# Design review: a minibinder for an archaeal OB fold protein

The target was the single-stranded DNA binding protein Ssb-like OB fold domain-containing protein from Candidatus Bathyarchaeota archaeon.

Target sequence: MPRRLPERKRFNRSSKRKRSFKPVKMFFPRVPYSKPKPTLGEVKSFLRIADLNVGMKSVSVKAKVVEVSEPREVFSRFSNRLNRVATAVVEDESGRINLSLWNEQIDKVKVNDTVQINNGYVTEFRGIKHLNIGRYGTLEVLK

Starting minibinder sequence: ETVEEFLRELRRYAARDPSRIAEVFARAEGRLSRRELRRLFRAFERYLERRPLPERAYELYFLYKEMFLREMGDFDDEQ

This is the structural model for those sequences.
């Protein structure tokens, strides 16, 4: 019996952090947070690319690779290593989105492959959405 | 070097020689703490939002921000 399970969920500050962005506008999803990381059993539901919004986390997507850019090198002093990054364009029946691929992920993926991303997140660069796999996500090639 | 000094360099290069932004980020990564880097990225992002700058400046910022998020976690999730 664990007596000590202080699962403290105290959110720290800011209980009501209002956001007041305002640069350009129509680009902001009004969706506040994507759901926090769900736990068990959420693995099978794929979102359509057209339904992805900036700020979503824990998303799963299945899509076909249409294009992969040439890799670029980016040095990280945190890991003291040279990283490679490439941008793929992936599509499903609802649309296309950019997908960032890092290091060995680049070598696993080819144009026309079908890929599955689990636990990804969506960011934006200059009005263009990017799907990212990140530290907690996975990439599988389904051929 | 401090966050402000790095930010000043980023601003200087963003319009005139964007390729050097990569050198500045690489040096900052080696000299600033995680919290300071987070502050630097946010401050430079605000600068980028207010100015019409060359595409390369935005691209380099995006790549280094993405790399940092991938390696160290989300800027906005923790303080």
């Amino acid at each position: 019996m664990p007596r000590r399970l202080p699962e403290r969920k105290r959110f720290n500050r800011s209980s009501k952090r209002k956001r007041s962005f305002k640069p350009v506008k129509m680009f902001f999803p009004r969706v506040p947070y994507s759901k926090p990381k769900p736990t068990l059993g959420e693995v099978k539901s794929f979102l359509r690319i057209a339904d992805l919004n900036v700020g979503m986390k824990s998303v799963s997507v299945k899509a076909k690779v249409v294009e992969v850019s040439e890799p670029r090198e980016v040095f990280s002093r945190f890991s003291n290593r040279l990283n490679r990054v490439a941008t793929a364009v992936v599509e499903d029946e609802s649309g296309r989105i950019n997908l960032s691929l890092w290091n060995e992920q680049i070598d696993k993926v080819k144009v026309n492959d079908t890929v599955q991303i689990n636990n990804g997140y969506v960011t934006e660069f200059r009005g263009i959405k990017h799907l990212n796999i990140g530290r907690y996500g996975t990439l599988e090639v389904l051929k | 070097e401090t966050v402000e000094e790095f930010l000043r360099e980023l601003r200087r290069y963003a319009a005139r020689d964007p390729s050097r932004i990569a050198e500045v980020f690489a040096r900052a990564e080696g000299r600033l703490s995680r919290r300071e880097l987070r502050r630097l990225f946010r401050a430079f992002e605000r600068y980028l939002e207010r100015r019409p700058l060359p595409e390369r400046a935005y691209e380099l910022y995006f790549l280094y921000k993405e790399m940092f998020l991938r390696e160290m976690g989300d800027f906005d999730d923790e303080q």

All structures and binding effects described here were predicted by computation, and none was measured in a laboratory.

## Round 1: A26E

A26E, in binder helix 2, was predicted to improve binding. The alanine had only grazed target R77, whereas the glutamate lay against target F75, so its longer reach may have helped. The binder also shifted, and its E29 lost contact with target S76. The edit was carried forward.

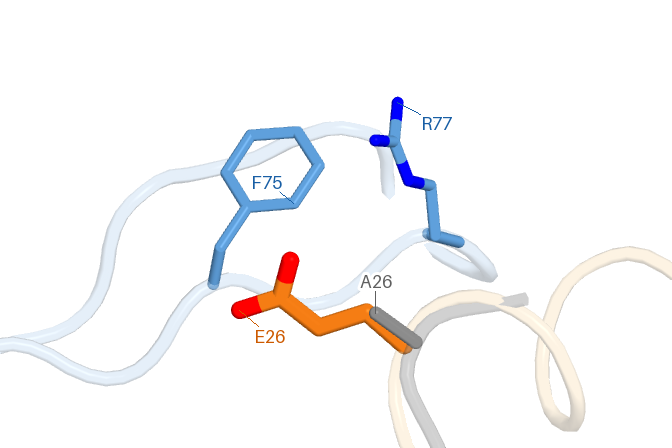
A26E with target F75 and R77, showing the old side chain in gray, the new one in orange and target residues in blue. The close-ups each come from a single predicted structure, whose polar contacts are dashed; the description keeps to bonds found in a majority of the models.

## Round 2: E71T+M72R

E71T+M72R, in helix 4, was expected to reduce affinity sharply and was dropped. Binder E71 had hydrogen-bonded to target S76, S79 and N83, while binder M72 rested on target F78. The variant could not be placed reliably. Threonine may have been too short for those bonds, or arginine too polar for the aromatic contact, but the effects were not separable.

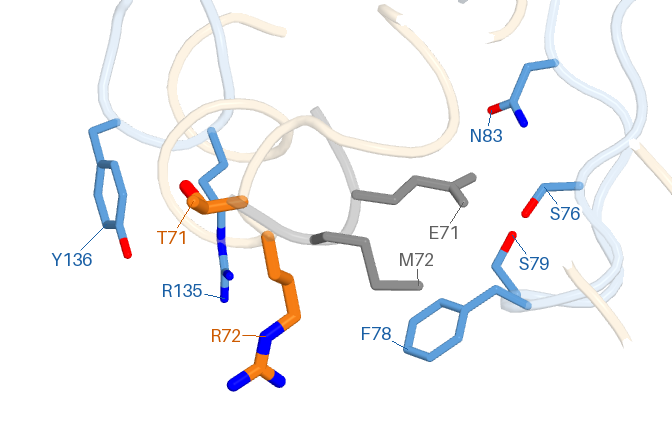
E71T+M72R overlaid on the earlier pose, with target S76, F78, S79 and N83.

## Round 3: E45N+E59D

E45N+E59D, in helices 3 and 4, greatly underperformed the best design so far in silico and was set aside. Binder E59 had formed a salt bridge with target R72, and binder E45 had merely brushed target F125. No dependable binding geometry emerged. Aspartate keeps the charge but is one carbon shorter, which may have broken the bridge, although E45N could also have contributed.

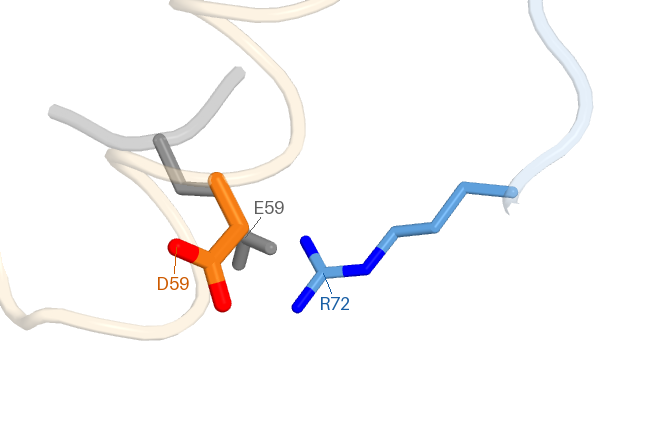
E59D overlaid on the earlier pose, with target R72.

## Round 4: Y58T+D77E

With Y58T+D77E, the modelled interaction became much weaker, and neither edit was kept. Binder Y58, in helix 4, had leaned on target F125 and R126, while D77, in the binder's tail loop, had no lasting partner. The variant's placement was uncertain. Y58T was the likelier cause, since a small branched side chain cannot cover the surface that a ring does.

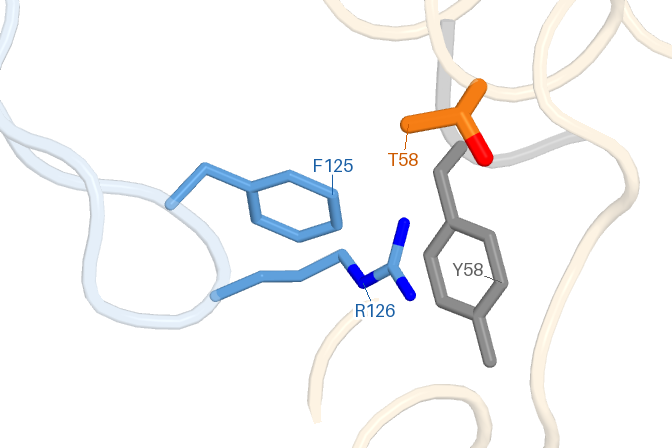
Y58T overlaid on the earlier pose, with target F125 and R126.

## Round 5: G73Y

G73Y, in the loop after helix 4, left predicted binding essentially unchanged and was not adopted. The glycine had skimmed target R135. In a shifted pose, the tyrosine made only glancing contact with target K57 and R135, apparently finding no surface to settle against.

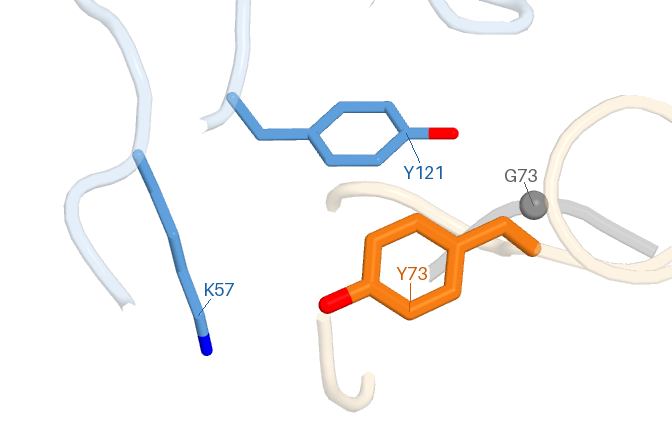
G73Y with target K57 and Y121, the old binder overlaid on the new pose.

## Round 6: E66D+E71P

E66D+E71P, in helix 4, was predicted to destabilize the complex severely and was discarded. Binder E66 had hydrogen-bonded to target S100, and binder E71 to target S76, S79 and N83. The variant had no well-defined bound position. Proline cannot make those side-chain bonds and tends to distort helices, while aspartate has less reach than glutamate, so either edit could have been responsible.

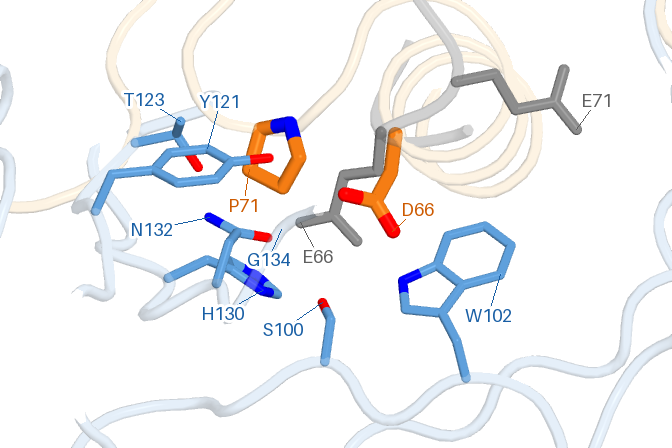
E66D+E71P overlaid on the earlier pose, with target S100, W102, T123 and N132.

## Round 7: F62Q+E66R

F62Q+E66R, also in helix 4, was predicted to impair binding greatly and was not kept. Binder F62 had nestled against target F125 and H130, near the bond from binder E66 to target S100. No trustworthy arrangement was found for the variant. Losing the aromatic ring and introducing a long, positive side chain were both plausible causes.

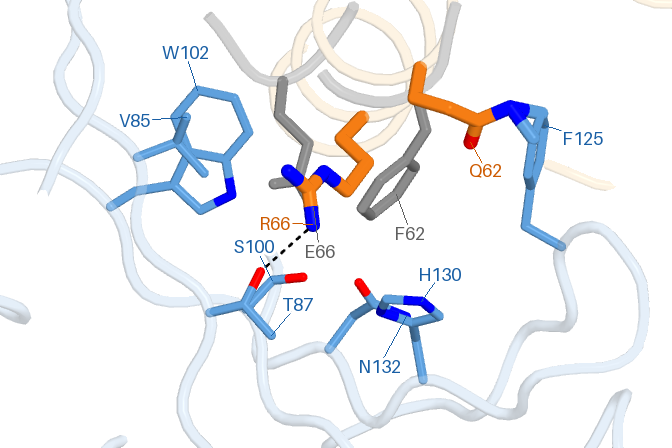
F62Q+E66R with target S100, W102, F125 and H130.

## Round 8: E55N

E55N, early in helix 4, was expected to reduce affinity, so the glutamate stayed. Its salt bridge with target R126 gave way to a faint contact from the shorter, neutral asparagine. The binder moved, and its E26 left target F75. This single edit suggested that a negative charge within reach of target R126 was useful.

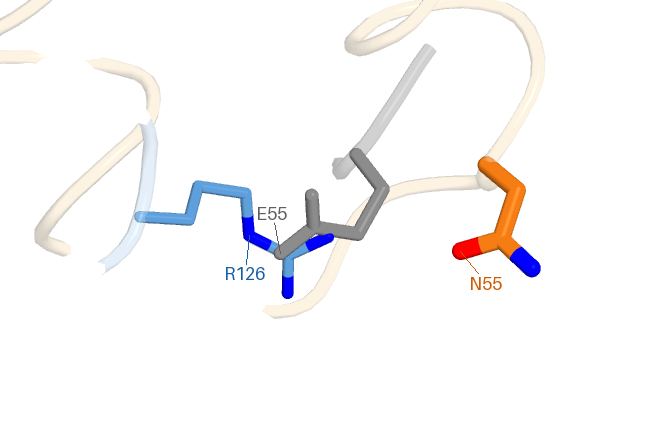
E55N with target R126.

## Round 9: E55Y+M72F

E55Y+M72F, at opposite ends of helix 4, underperformed in silico and was dropped. The tyrosine lay against target F125 and R126 in place of the salt bridge, and the phenylalanine met target F78 as methionine had. As the pose changed, binder E66 lost its hydrogen bond to target S100, and binder E71 those to target S76 and S79. The result fitted a preference for an acid at binder position 55, without ruling out a cost from M72F.

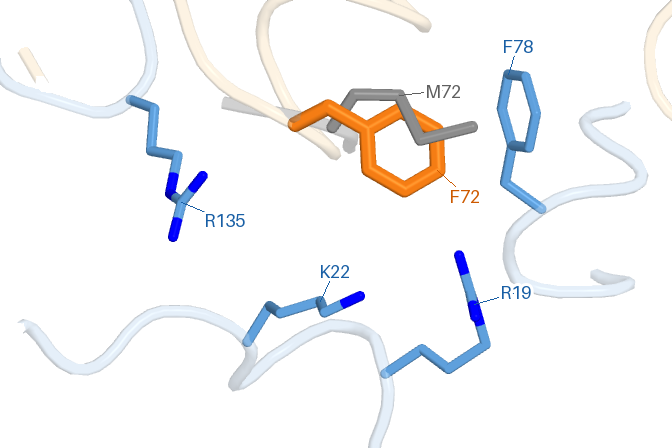
M72F with target R19, K22, F78 and R135, the old binder overlaid on the new pose.

## Round 10: E71K

E71K made the modelled interaction far weaker and was rejected. The helix 4 glutamate had hydrogen-bonded to target S76, S79 and N83, and with lysine there the binder found no convincing position. Lysine cannot accept hydrogen bonds through its charged group, and it adds positive charge near an already basic target. This site seemed to favor an acidic acceptor, consistent with the earlier pairs containing threonine and proline.

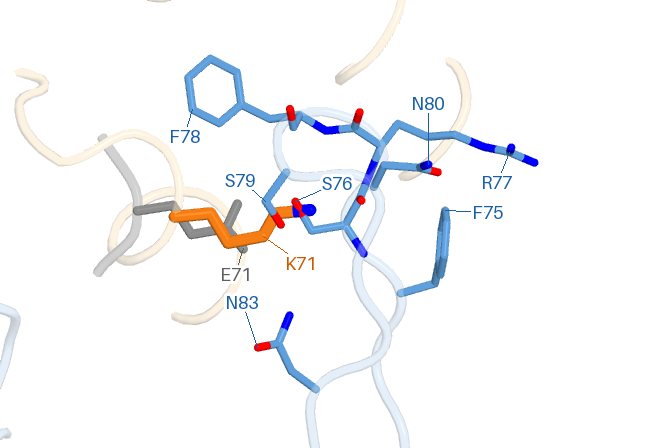
E71K overlaid on the earlier pose, with target S76, R77, F78, S79 and N83.

## Round 11: E29V+E66Y

A large loss of affinity was predicted for E29V+E66Y, which was not carried forward. Binder E29, in helix 2, had hydrogen-bonded to the backbone of target R77, and binder E66 to target S100. The new contacts could not be established. Valine's side chain cannot make such a bond, and tyrosine may have been too bulky at binder position 66, but neither explanation was isolated.

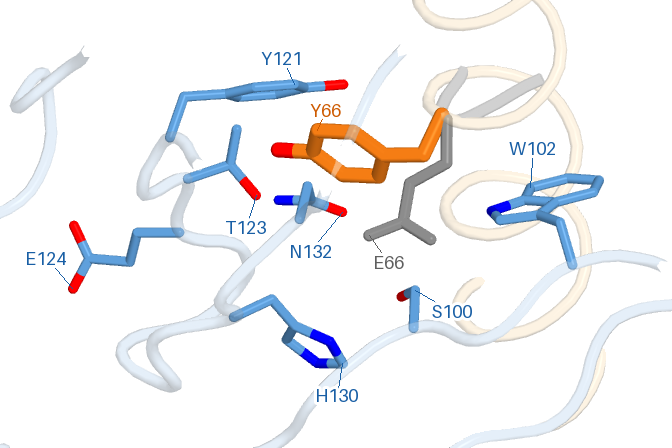
E66Y overlaid on the earlier pose, with target S100, W102, T123 and N132.

## Round 12: D77E

D77E alone performed about as well in silico as the best design so far, which was retained. The pose moved, but neither acid held a lasting contact from the binder's tail. This pointed to Y58T as the main source of the loss in round 4.

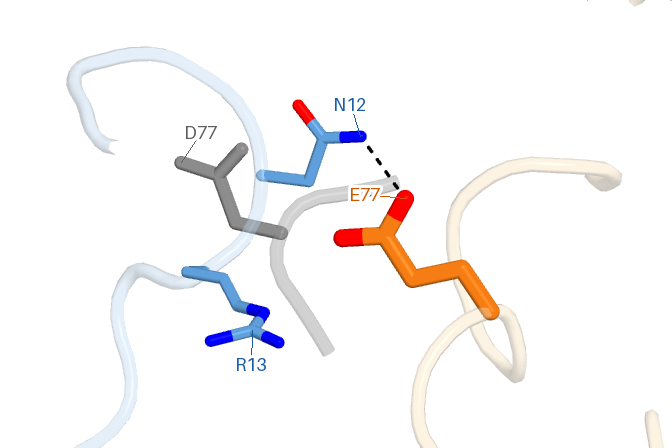
D77E with target N12 and R13, the old binder overlaid on the new pose.

## Round 13: E45R+K65R

E45R+K65R was expected to enhance affinity greatly, and both edits were carried forward. In helix 3, binder E45 had scarcely reached target F125. The arginine replacing it lay against that ring, formed a salt bridge with target E124 and hydrogen-bonded to the same residue's backbone. In helix 4, binder K65 had grazed target E124, and its replacement only grazed target T123 and E124.

The contacts suggested that placing a positive charge opposite target E124 through E45R drove the gain, though neither edit was tried alone. The gain came despite a shift that separated binder E26 from target F75 and broke the bonds from binder E71 to target S76 and S79.

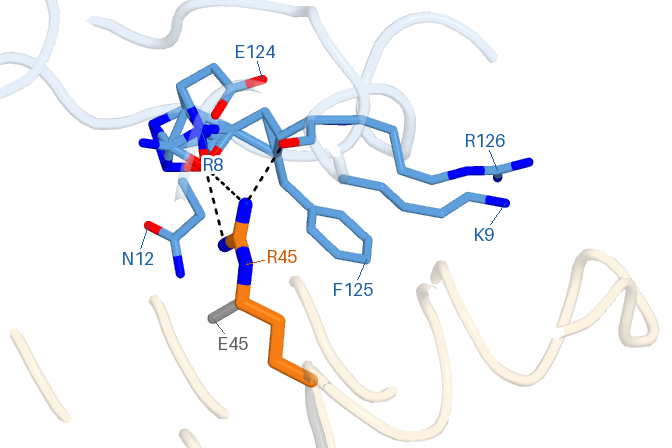
E45R with target E124, F125 and R126, the old binder overlaid on the new pose.

## Round 14: E26D+E49K

E26D+E49K was predicted to destabilize the complex markedly and was discarded. Binder E26 had been in loose contact with target F75 and R77. In a shifted pose, the aspartate pressed against target R77, gaining a salt bridge and a backbone hydrogen bond. Binder position 49, in helix 3, had no consistent partner before or after. These seemingly favorable contacts did not explain the result.

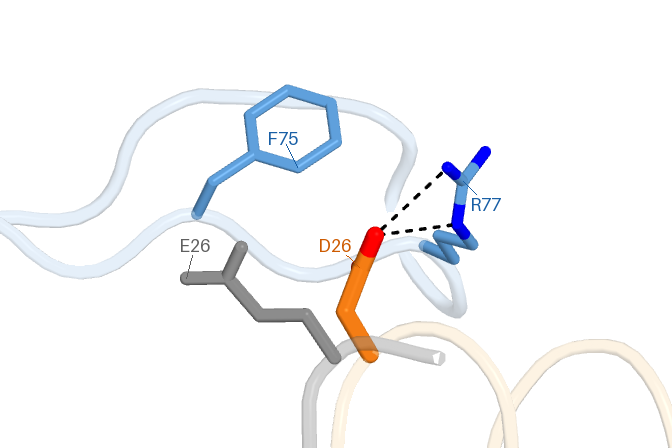
E26D with target F75 and R77.

## Round 15: R65D

R65D underperformed by a wide margin in silico, so the arginine stayed. It had only brushed target T123 and E124, and the aspartate just reached target Y121. The binder moved, its E29 gaining contact with target S76 and its E66 with target W102. Repulsion from target E124 was a reasonable inference, since both lysine and arginine had been tolerated here. Charge can matter even where direct contact is slight.

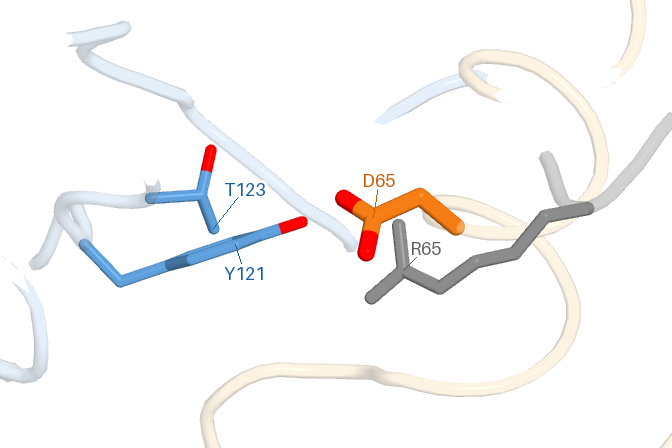
R65D with target Y121 and T123, the old binder overlaid on the new pose.

## Round 16: E66Q+M67L

With E66Q+M67L, in helix 4, the modelled interaction grew stronger, and both edits were kept. Binder E66 had by then been hydrogen-bonding to target T123 and N132. Glutamine instead bonded to target S100 and lay against target W102. Leucine kept methionine's contacts with target V74, S76 and W102 and exchanged target F75 for F78. The pose shifted, bringing binder Q79 against target G55.

A neutral amide of glutamate's length may have suited this partly aromatic surface, and leucine may have fitted it more snugly, but the credit belonged to the pair.

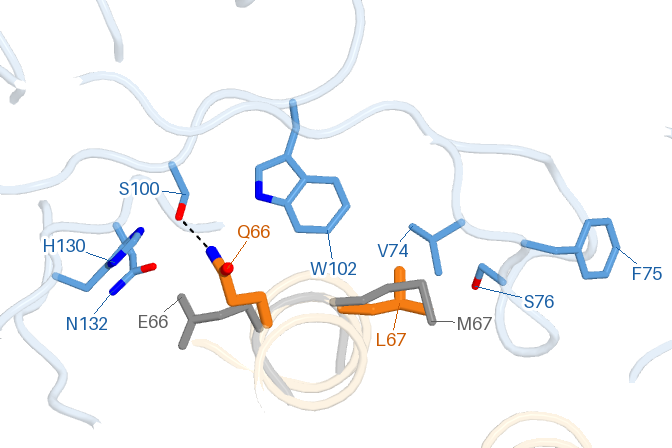
E66Q+M67L with target V74, S76, S100 and W102, the old binder overlaid on the new pose.

## Round 17: E29M+R70Y

E29M+R70Y was predicted to stabilize the complex and was carried forward. In helix 4, the tyrosine retained arginine's contact with target W102 and added a hydrogen bond to target N103. In helix 2, methionine gave up glutamate's bond to the backbone of target R77 and its close fit against target R77 and F78, leaving only light contacts.

As the binder moved, its E71 bonded to target S79 and N83, and its L67 reached target N83. Binder L37 and L67 left target F78, and binder Q79 left target G55. Tyrosine's ring and hydroxyl offered a plausible explanation, although E29M may have helped by allowing the shift.

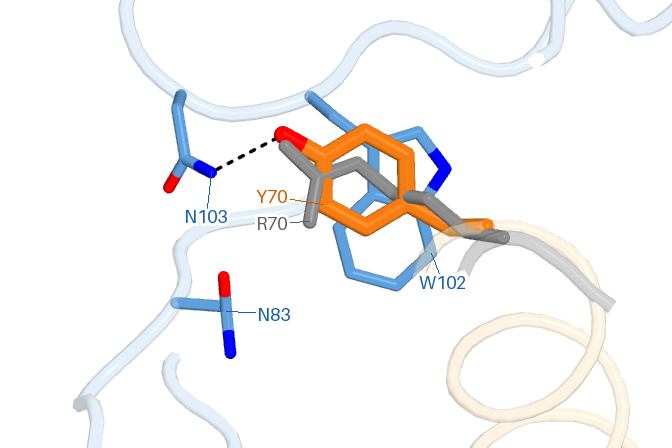
R70Y with target N83, W102 and N103.

## Round 18: M72D+G73E

M72D+G73E, where helix 4 meets the tail, was predicted to impair binding and was dropped. Binder M72 had rested on target F78, whereas aspartate found no stable partner. Glutamate, like the glycine before it, hardly reached target R135. Binder R34 and L37 moved onto target F78 but apparently did not compensate. Losing the hydrophobic contact was the likelier cause, though it was not tested alone.

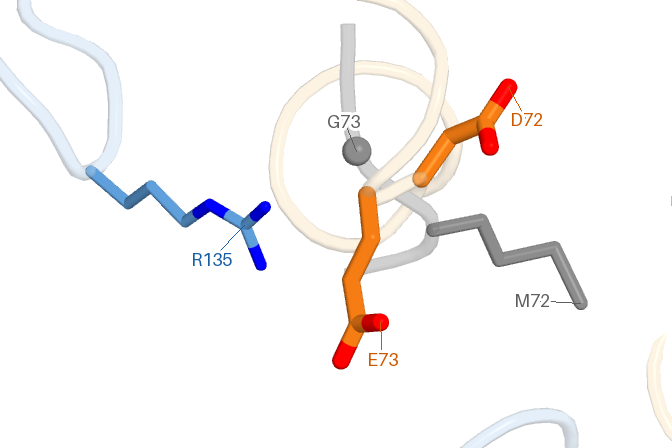
M72D+G73E with target R135.

## The resulting design

The best design overall came from round 17 and carried A26E+E29M+E45R+K65R+E66Q+M67L+R70Y. It far outperformed the starting design in silico, and its interface was predicted with confidence.

Final sequence: ETVEEFLRELRRYAARDPSRIAEVFERAMGRLSRRELRRLFRAFRRYLERRPLPERAYELYFLYRQLFLYEMGDFDDEQ

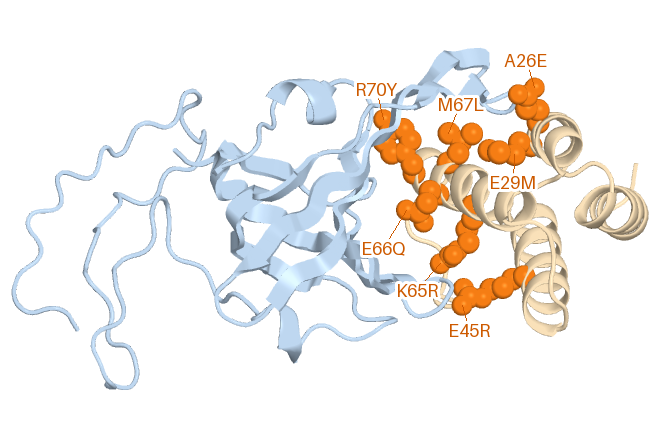
The final complex, with the target in pale blue, the binder in pale orange and side chains that differ from the start as orange spheres.

## What the predictions favored

Binder helix 4 carried most of the modelled interface, with aromatic and hydrophobic side chains covering exposed target strands. Binder Y58, Y61 and F62 gathered around target F125, with the best evidence for needing a ring at position 58. Binder L63, Y64 and L67 covered target V74, and binder M72 met target F78. Around target W102, the predictions favored a neutral amide at binder position 66, leucine at 67 and tyrosine at 70, each introduced as part of a pair.

Charged side chains flanked this core. The predictions favored glutamate at binder position 55 for target R126, and at binder position 71 for target S76, S79 and N83. Near target E124, they favored arginine at binder position 45 and a basic residue at 65.

Single edits argued against removing the acid at binder position 55 or reversing the charge at 65 or 71. Paired edits argued, less directly, against small or polar replacements at binder positions 58 and 62, shorter acids at 26 and 59, aspartate or bulky residues at 66, and charge at 72. Edits to the binder's tail brought no predicted gain.